# Designing a minibinder against a Brachyspira DUF3168 protein

How does a helical protein grip a surface that is oily and charged at once? The site on this DUF3168 domain-containing protein from Brachyspira mixes isoleucine and leucine side chains with carboxylates, a histidine and exposed backbone. Covering the nonpolar groups also takes water away from their polar neighbors, which then need new partners.

Target sequence: MIENAIYTILKELTEDKADGVYLDFVNDSTIDKNKTYIVYSLITSTPHYNFEYGRNVYQIAVYSNDLSKALNIQREIGKHFSNLIDIIEDTEICGCDVSNETSNYVEGFYQAISIINILYKY

Starting binder: SPAELKERVEEALRELIKRLEAVDSEEAKRIAESLRNNIDYYARRVIRAAKRNGVDPVEVVREAAKYAGNIEAFKDKFFRGLN

The two are predicted to dock like this:
């Protein structure tokens, strides 16, 4: 499942830097402004060739009270997902395009966003 | 030492990348670029997989490299082997 593949990649890529990786929203009982969070969410999904392939666009948002940390993690995410080919979580990732957005400040966090466009095979 | 092992695995990954780049296949070249972007990440995955399976992580990479000329077999030996 493509969402599980993205989760596992993000966890492994950022295990020493981020305090949590979440689909859609942070699922902790309390948001801690001193922690670094990664949230990814589906923007669009387009099936190809009678559902043999999928092309999904995700937003990956890095939240941190430290701008340099957020930007460094964003850069690492962008580097990893750029032209990514992998097989993980029973999902073949056939390629990926990445674009980075400008950073924002939201409710006590700097927010650094990457947009990834993944072609995958069921 | 752990640092020396990681360096040896990264060097084996660079050798694998060169083999893939030499294959007359756009898919092999794209895989090589993906690995080159992420040598540290894949070295860590190789070491973890090798530890789970009780094998030499350098040999995991070198065994997969033997399949560089058959990209579907390579994907099975390398990527699926790391899971």

All structures and binding outcomes described here come from computation, and none has been measured.

In the starting design, binder helix 2 lies across target I85 and hydrogen-bonds to the nearby backbone. Helix 3 presents tyrosines and arginines to the patch around target E12, H80 and D86, while helix 5 covers target I87. Each mutant is made from the current lead, the best design so far, and compared with it. Target residues are always labeled as such, and all others belong to the binder.

Mutant 1. E33I gives a better predicted binder and becomes the current lead. The glutamate on helix 2 only grazes target N83, whereas isoleucine packs against it. The gain probably comes from a closer fit at the rim of the interface, and shedding a negative charge near an acidic site may also help.

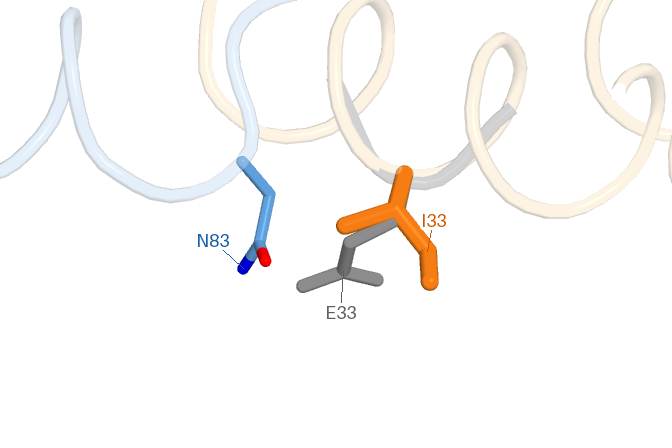
E33I beside target N83, with the old side chain in gray, the new one in orange and the target residue in blue. Only one of the repeated predictions is pictured each time, with dashes for its possible hydrogen bonds; the discussion ignores those that don't recur across predictions.

Mutant 2. A3E with K6E makes a poorer predicted binder, and the pair is dropped. Neither helix 1 position has a stable target contact before or after. Elsewhere, S34 gains a hydrogen bond, but R44 loses its links to target E12 and E15, and R45 its bond to the backbone of target I87. The added negative charge may act at a distance on this acidic site.

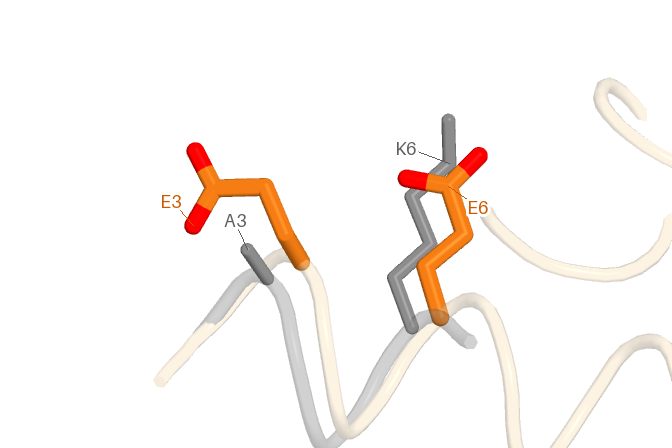
A3E and K6E, with no target residue near enough to draw.

Mutant 3. With N83L, the design is a poorer predicted binder, so asparagine stays. This residue at the binder's C terminus hydrogen-bonds to the backbone of target I87, while leucine finds no lasting partner. Y41, R44 and R45 also lose polar contacts, although R80 gains a salt bridge to target E92. The position appears to suit an amide better than a hydrocarbon.

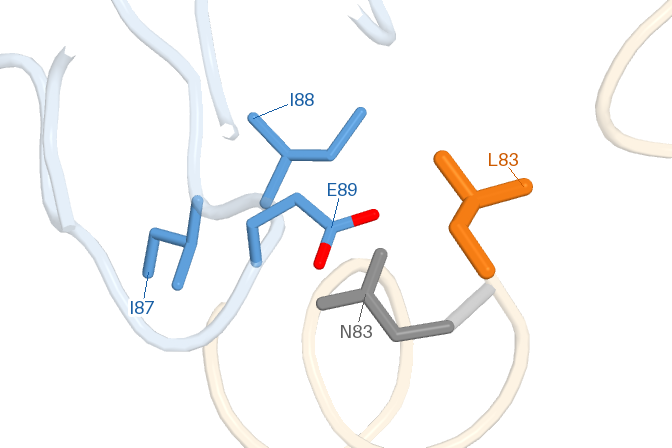
The binder's N83L mutation with target I87, I88 and E89.

Mutant 4. Combining N37E, R44N and K75F yields a far poorer predicted binder, which is set aside. Position 37 gives up its hydrogen bond to the backbone of target S82, and the shorter N44 no longer holds target E12 or E15. On helix 5, F75 packs more widely than lysine but cannot keep the salt bridge to target E92. The extra packing seems not to repay the polar losses, though no single mutation can be blamed.

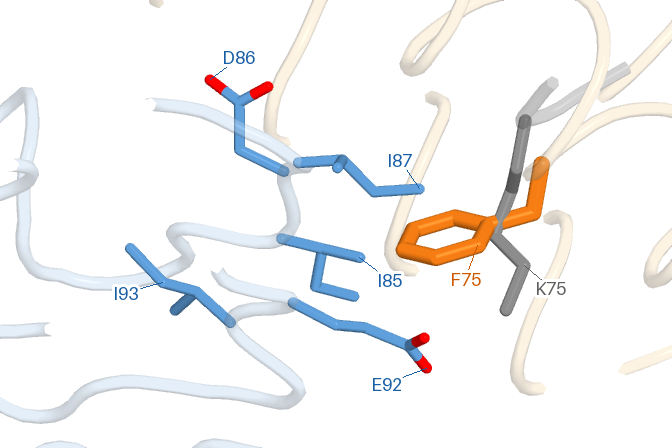
K75F with target I85, D86, I87, E92 and I93.

Mutant 5. S34A plus R48M is a much poorer predicted binder, and the current lead stands. In the lead, S34 nestles against target L84 and I85 and hydrogen-bonds to the latter's backbone, while R48 on helix 3 forms salt bridges with target E12 and E15. The mutant cannot be placed reliably on the target. Removing the hydroxyl, the positive charge or both could be responsible.

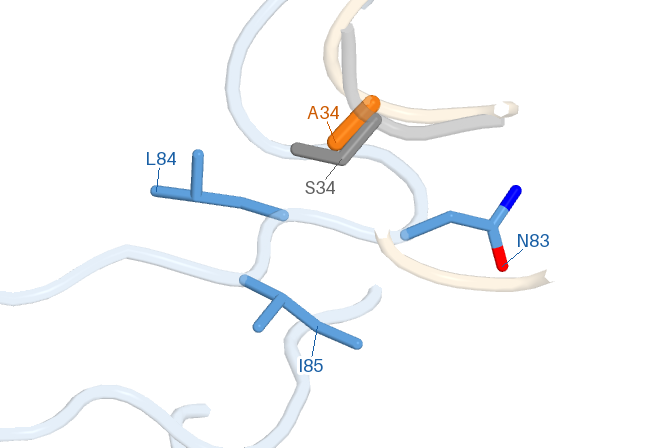
S34A overlaid on the earlier design's pose, with target N83, L84 and I85.

Mutant 6. I39V, V55A and I71T together produce a better predicted binder, and all three are carried forward. They lie in helix 3, a loop and helix 5, respectively, and none engages the target steadily in either form. The contacts do not explain this gain.

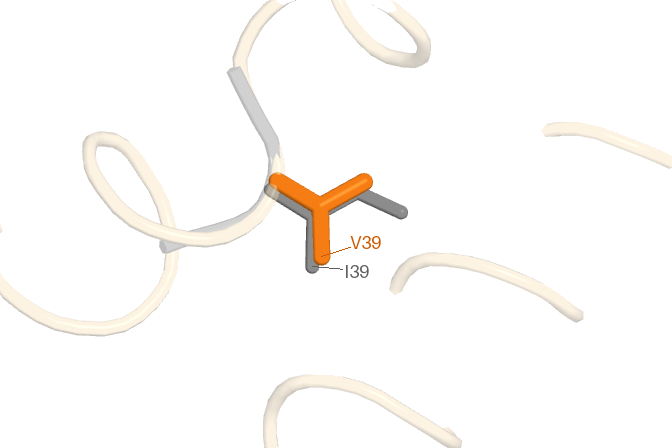
I39V, with no target residue within drawing range.

Mutant 7. The combination Y41L, F79V and N83I is a far poorer predicted binder and is discarded. Y41 hydrogen-bonds to target E12 and rests against target E12, L13 and H80, but leucine keeps only the packing against the glutamate. V79 still touches target D86 and I87, while I83 trades a backbone hydrogen bond for contact with target I88. R30 and Y42 lose hydrogen bonds too, suggesting that nonpolar contact alone serves this surface poorly.

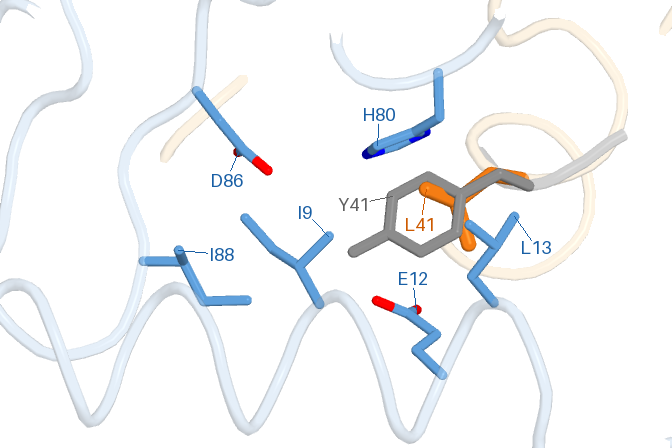
Y41L with target I9, E12, L13, H80, D86 and I88.

Mutant 8. R30E results in a poorer predicted binder, so arginine is retained. From helix 2, its long side chain lies along target I85 and hydrogen-bonds to the backbone of target C94. Glutamate merely brushes target N83 and I85, probably because it is shorter and its carboxylate cannot donate a hydrogen bond.

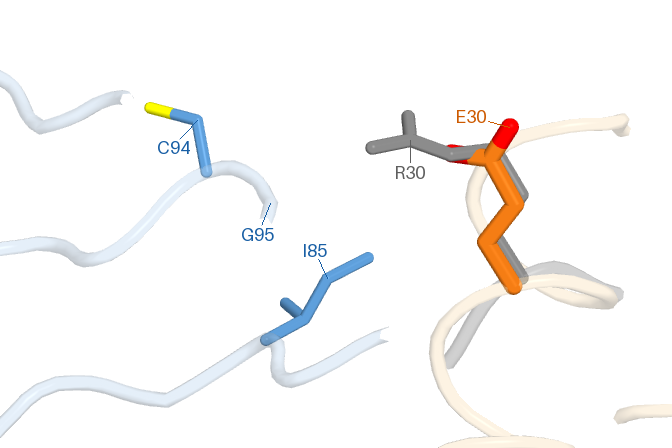
R30E with target I85, C94 and G95.

Mutant 9. Pairing Y42K with F79Y gives a poorer predicted binder, and neither is kept. Y42 both packs against target D86 and hydrogen-bonds to it, whereas lysine offers a salt bridge. Meanwhile, R45 leaves target D86 and the backbone of target I87 for target E12. Since Y79 preserves the phenylalanine's contacts, a plausible reading is that the new lysine displaces R45 from its partner.

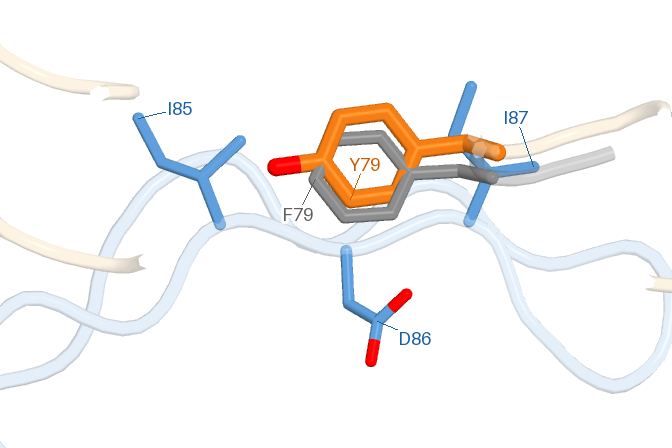
F79Y with target I85, D86 and I87.

Mutant 10. N38Q and Y41Q make the design a much poorer predicted binder, leaving the current lead in place. In the loop after helix 2, Q38 still contacts target H80 but loses the hydrogen bond to its backbone. Q41 touches only target L13, giving up target E12 and H80, and R44 and R45 also lose contacts. Glutamine may be an inadequate substitute for the broad tyrosine ring, although the two mutations are not separated.

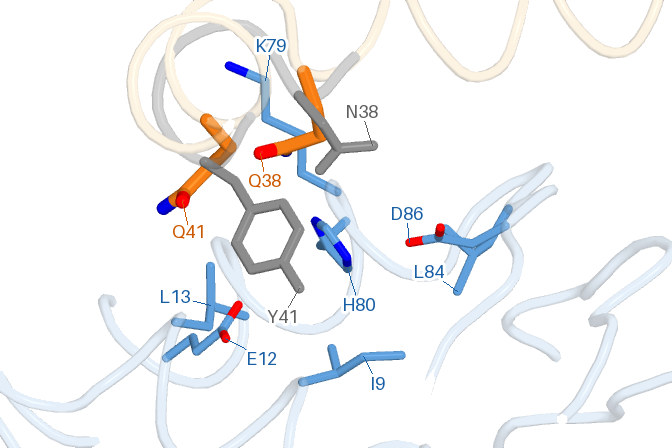
Y41Q and N38Q with target I9, E12, L13, K79, H80, L84 and D86.

Mutant 11. S34D with F79L is a far poorer predicted binder and goes no further. In the lead, S34 sits against target L84 and the backbone of target I85, and F79 covers target D86 and I87. No trustworthy arrangement emerges for the mutant. Forcing a carboxylate against the target's backbone could be costly, as could losing the aromatic ring.

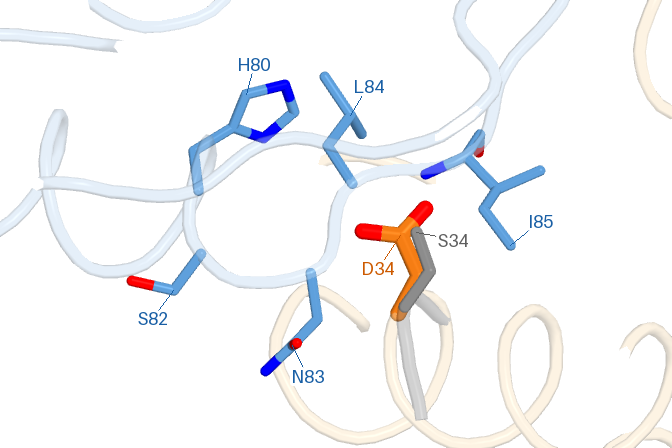
S34D superimposed on the earlier design's pose, with target H80, S82, N83, L84 and I85.

Mutant 12. Introducing R30Y, S34W and Y41H creates a much poorer predicted binder, and the lead is unchanged. The original residues hydrogen-bond to target C94, I85 and E12, respectively. The mutant's placement is too uncertain to assign new contacts, but reshaping all three side chains at once may disrupt both the helix 2 and helix 3 patches.

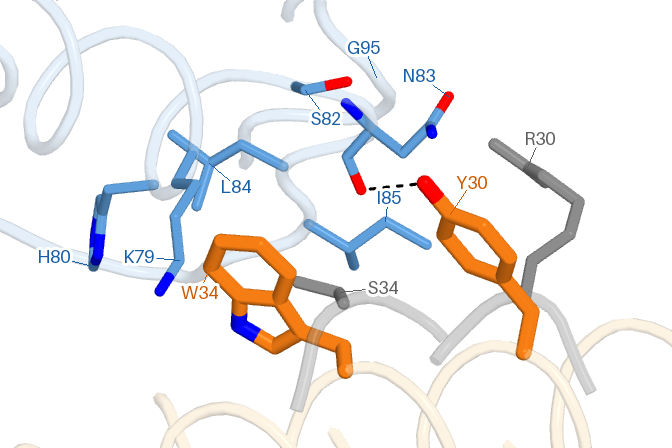
S34W and R30Y with target K79, H80, S82, N83, L84, I85 and G95.

Mutant 13. S34I, R45V and R80M give a far poorer predicted binder and are not adopted. The binder docks differently, with I34 against target I85, D86, I87 and C94 but without serine's backbone hydrogen bond. V45 loses the arginine's hold on target D86, I87 and I88, and M80 loses contact with target I87. The new hydrophobic contacts apparently fail to replace those that set the original orientation.

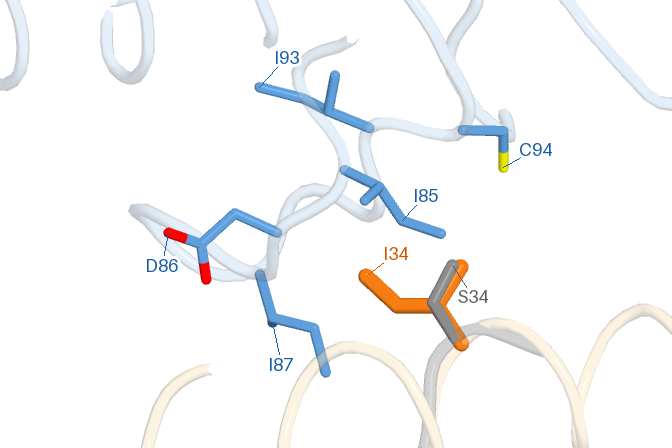
S34I, with the old binder laid onto the new pose, beside target I85, D86, I87, I93 and C94.

Mutant 14. K6E with D40S is a better predicted binder and takes over as the current lead. Neither position, in helices 1 and 3 respectively, has a steady target contact before or after. Y42 gains packing against target H80 while R44 loses a backbone hydrogen bond, which leaves the gain without a clear explanation. K6E also appears in the poorer mutant 2, so its partner mutation may matter, but neither change is isolated here.

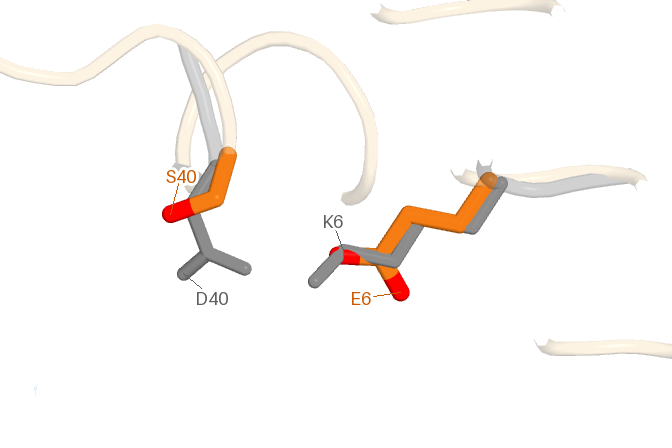
K6E and D40S, with no target residue close enough to show.

Mutant 15. S34W alone makes a far poorer predicted binder, so serine remains. Tryptophan keeps the contacts with target L84 and I85, including the backbone hydrogen bond, and adds target N83. However, I33 loses its packing against that asparagine, and N37 and N38 lose their hydrogen bonds to target S82 and H80. The bulky ring probably wedges its neighbors away from the surface.

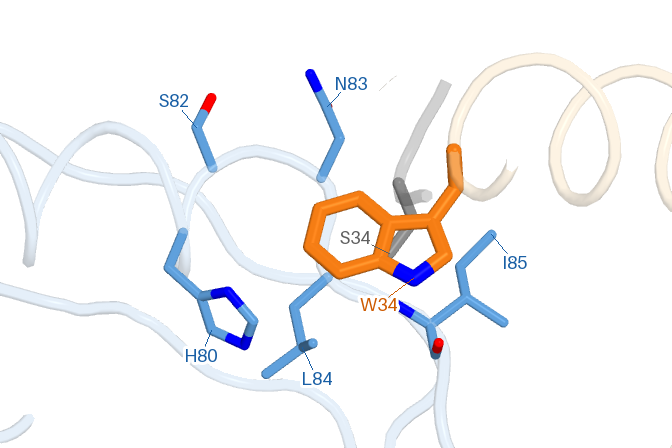
S34W with target H80, S82, N83, L84 and I85.

Mutant 16. With I31V, N37E and R45V, the design is a much poorer predicted binder and is dropped. In the lead, I31 touches target I85, N37 bonds to the backbone of target S82, and R45 spans target D86 to I88. The mutant has no dependable docking geometry. N37E and R45V each occur in earlier poor combinations, which casts suspicion on them without isolating either.

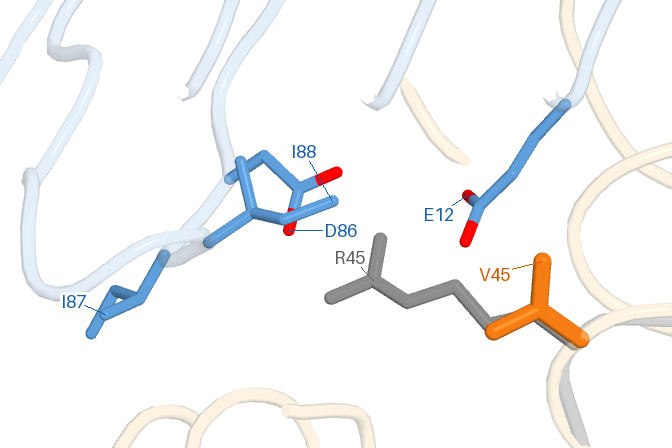
R45V overlaid on the earlier design's pose, with target E12, D86, I87 and I88.

Mutant 17. Y41R plus F79E yields a far poorer predicted binder, and the lead holds. The original rings cover target E12 and H80 on one side and target D86 and I87 on the other. The mutant complex cannot be modeled with confidence. Loss of aromatic packing is a possible cause, as is repulsion between E79 and target D86.

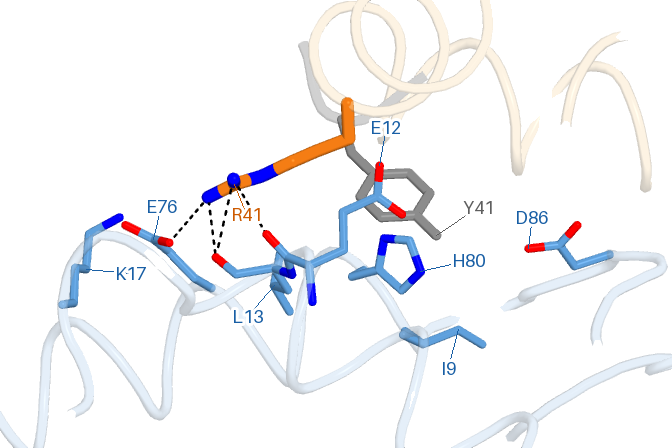
Y41R with target I9, E12, L13, K17, E76, H80 and D86.

Mutant 18. R45K is a poorer predicted binder and is not kept. Arginine forms a salt bridge with target D86, hydrogen-bonds to the backbone of target I87 and lies against target I88. Lysine abandons all of these to pair with target E12. Because the charge is unchanged, the difference likely lies in arginine's flat guanidinium group, which can engage several partners at once.

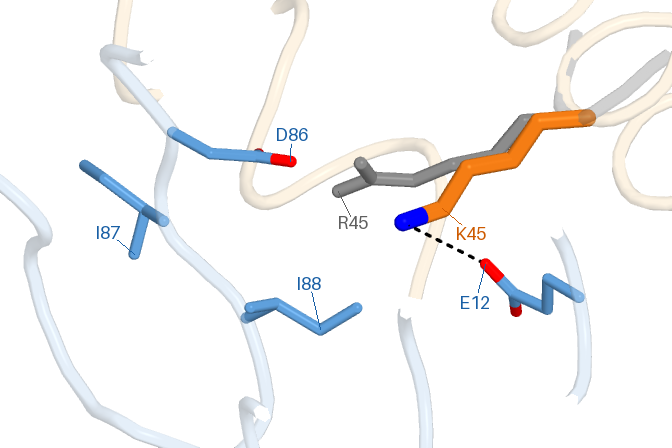
R45K with target E12, D86, I87 and I88.

The best design overall is mutant 14, carrying K6E, E33I, I39V, D40S, V55A and I71T. It is a far better predicted binder than the start, and its interface is modeled with confidence. Of its mutated residues, only I33 steadily contacts the target.

Final binder: SPAELEERVEEALRELIKRLEAVDSEEAKRIAISLRNNVSYYARRVIRAAKRNGADPVEVVREAAKYAGNTEAFKDKFFRGLN

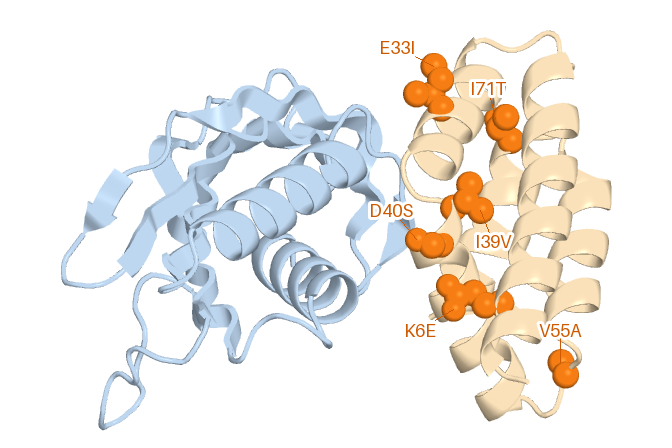
The final complex, with the target in pale blue, the binder in pale orange and side chains that differ from the start as orange spheres.

For this target, the predictions favor side chains that combine packing with hydrogen bonding, especially along the target's backbone from S82 to I87. Single mutations give the clearest support for arginine at binder positions 30 and 45, isoleucine at 33, a compact serine at 34 and asparagine at 83. Combined mutations suggest, less firmly, keeping asparagines at 37 and 38, tyrosines at 41 and 42, phenylalanine at 79, and positive residues at 48 and 75 opposite the target's glutamates.

The predictions disfavor bulk at position 34, an acid at 30 and possibly at 34, 37 or 79, and exchanges of a hydrogen bond or salt bridge for hydrophobic contact alone. They favor preserving the central polar network while varying its rim and the positions outside the interface.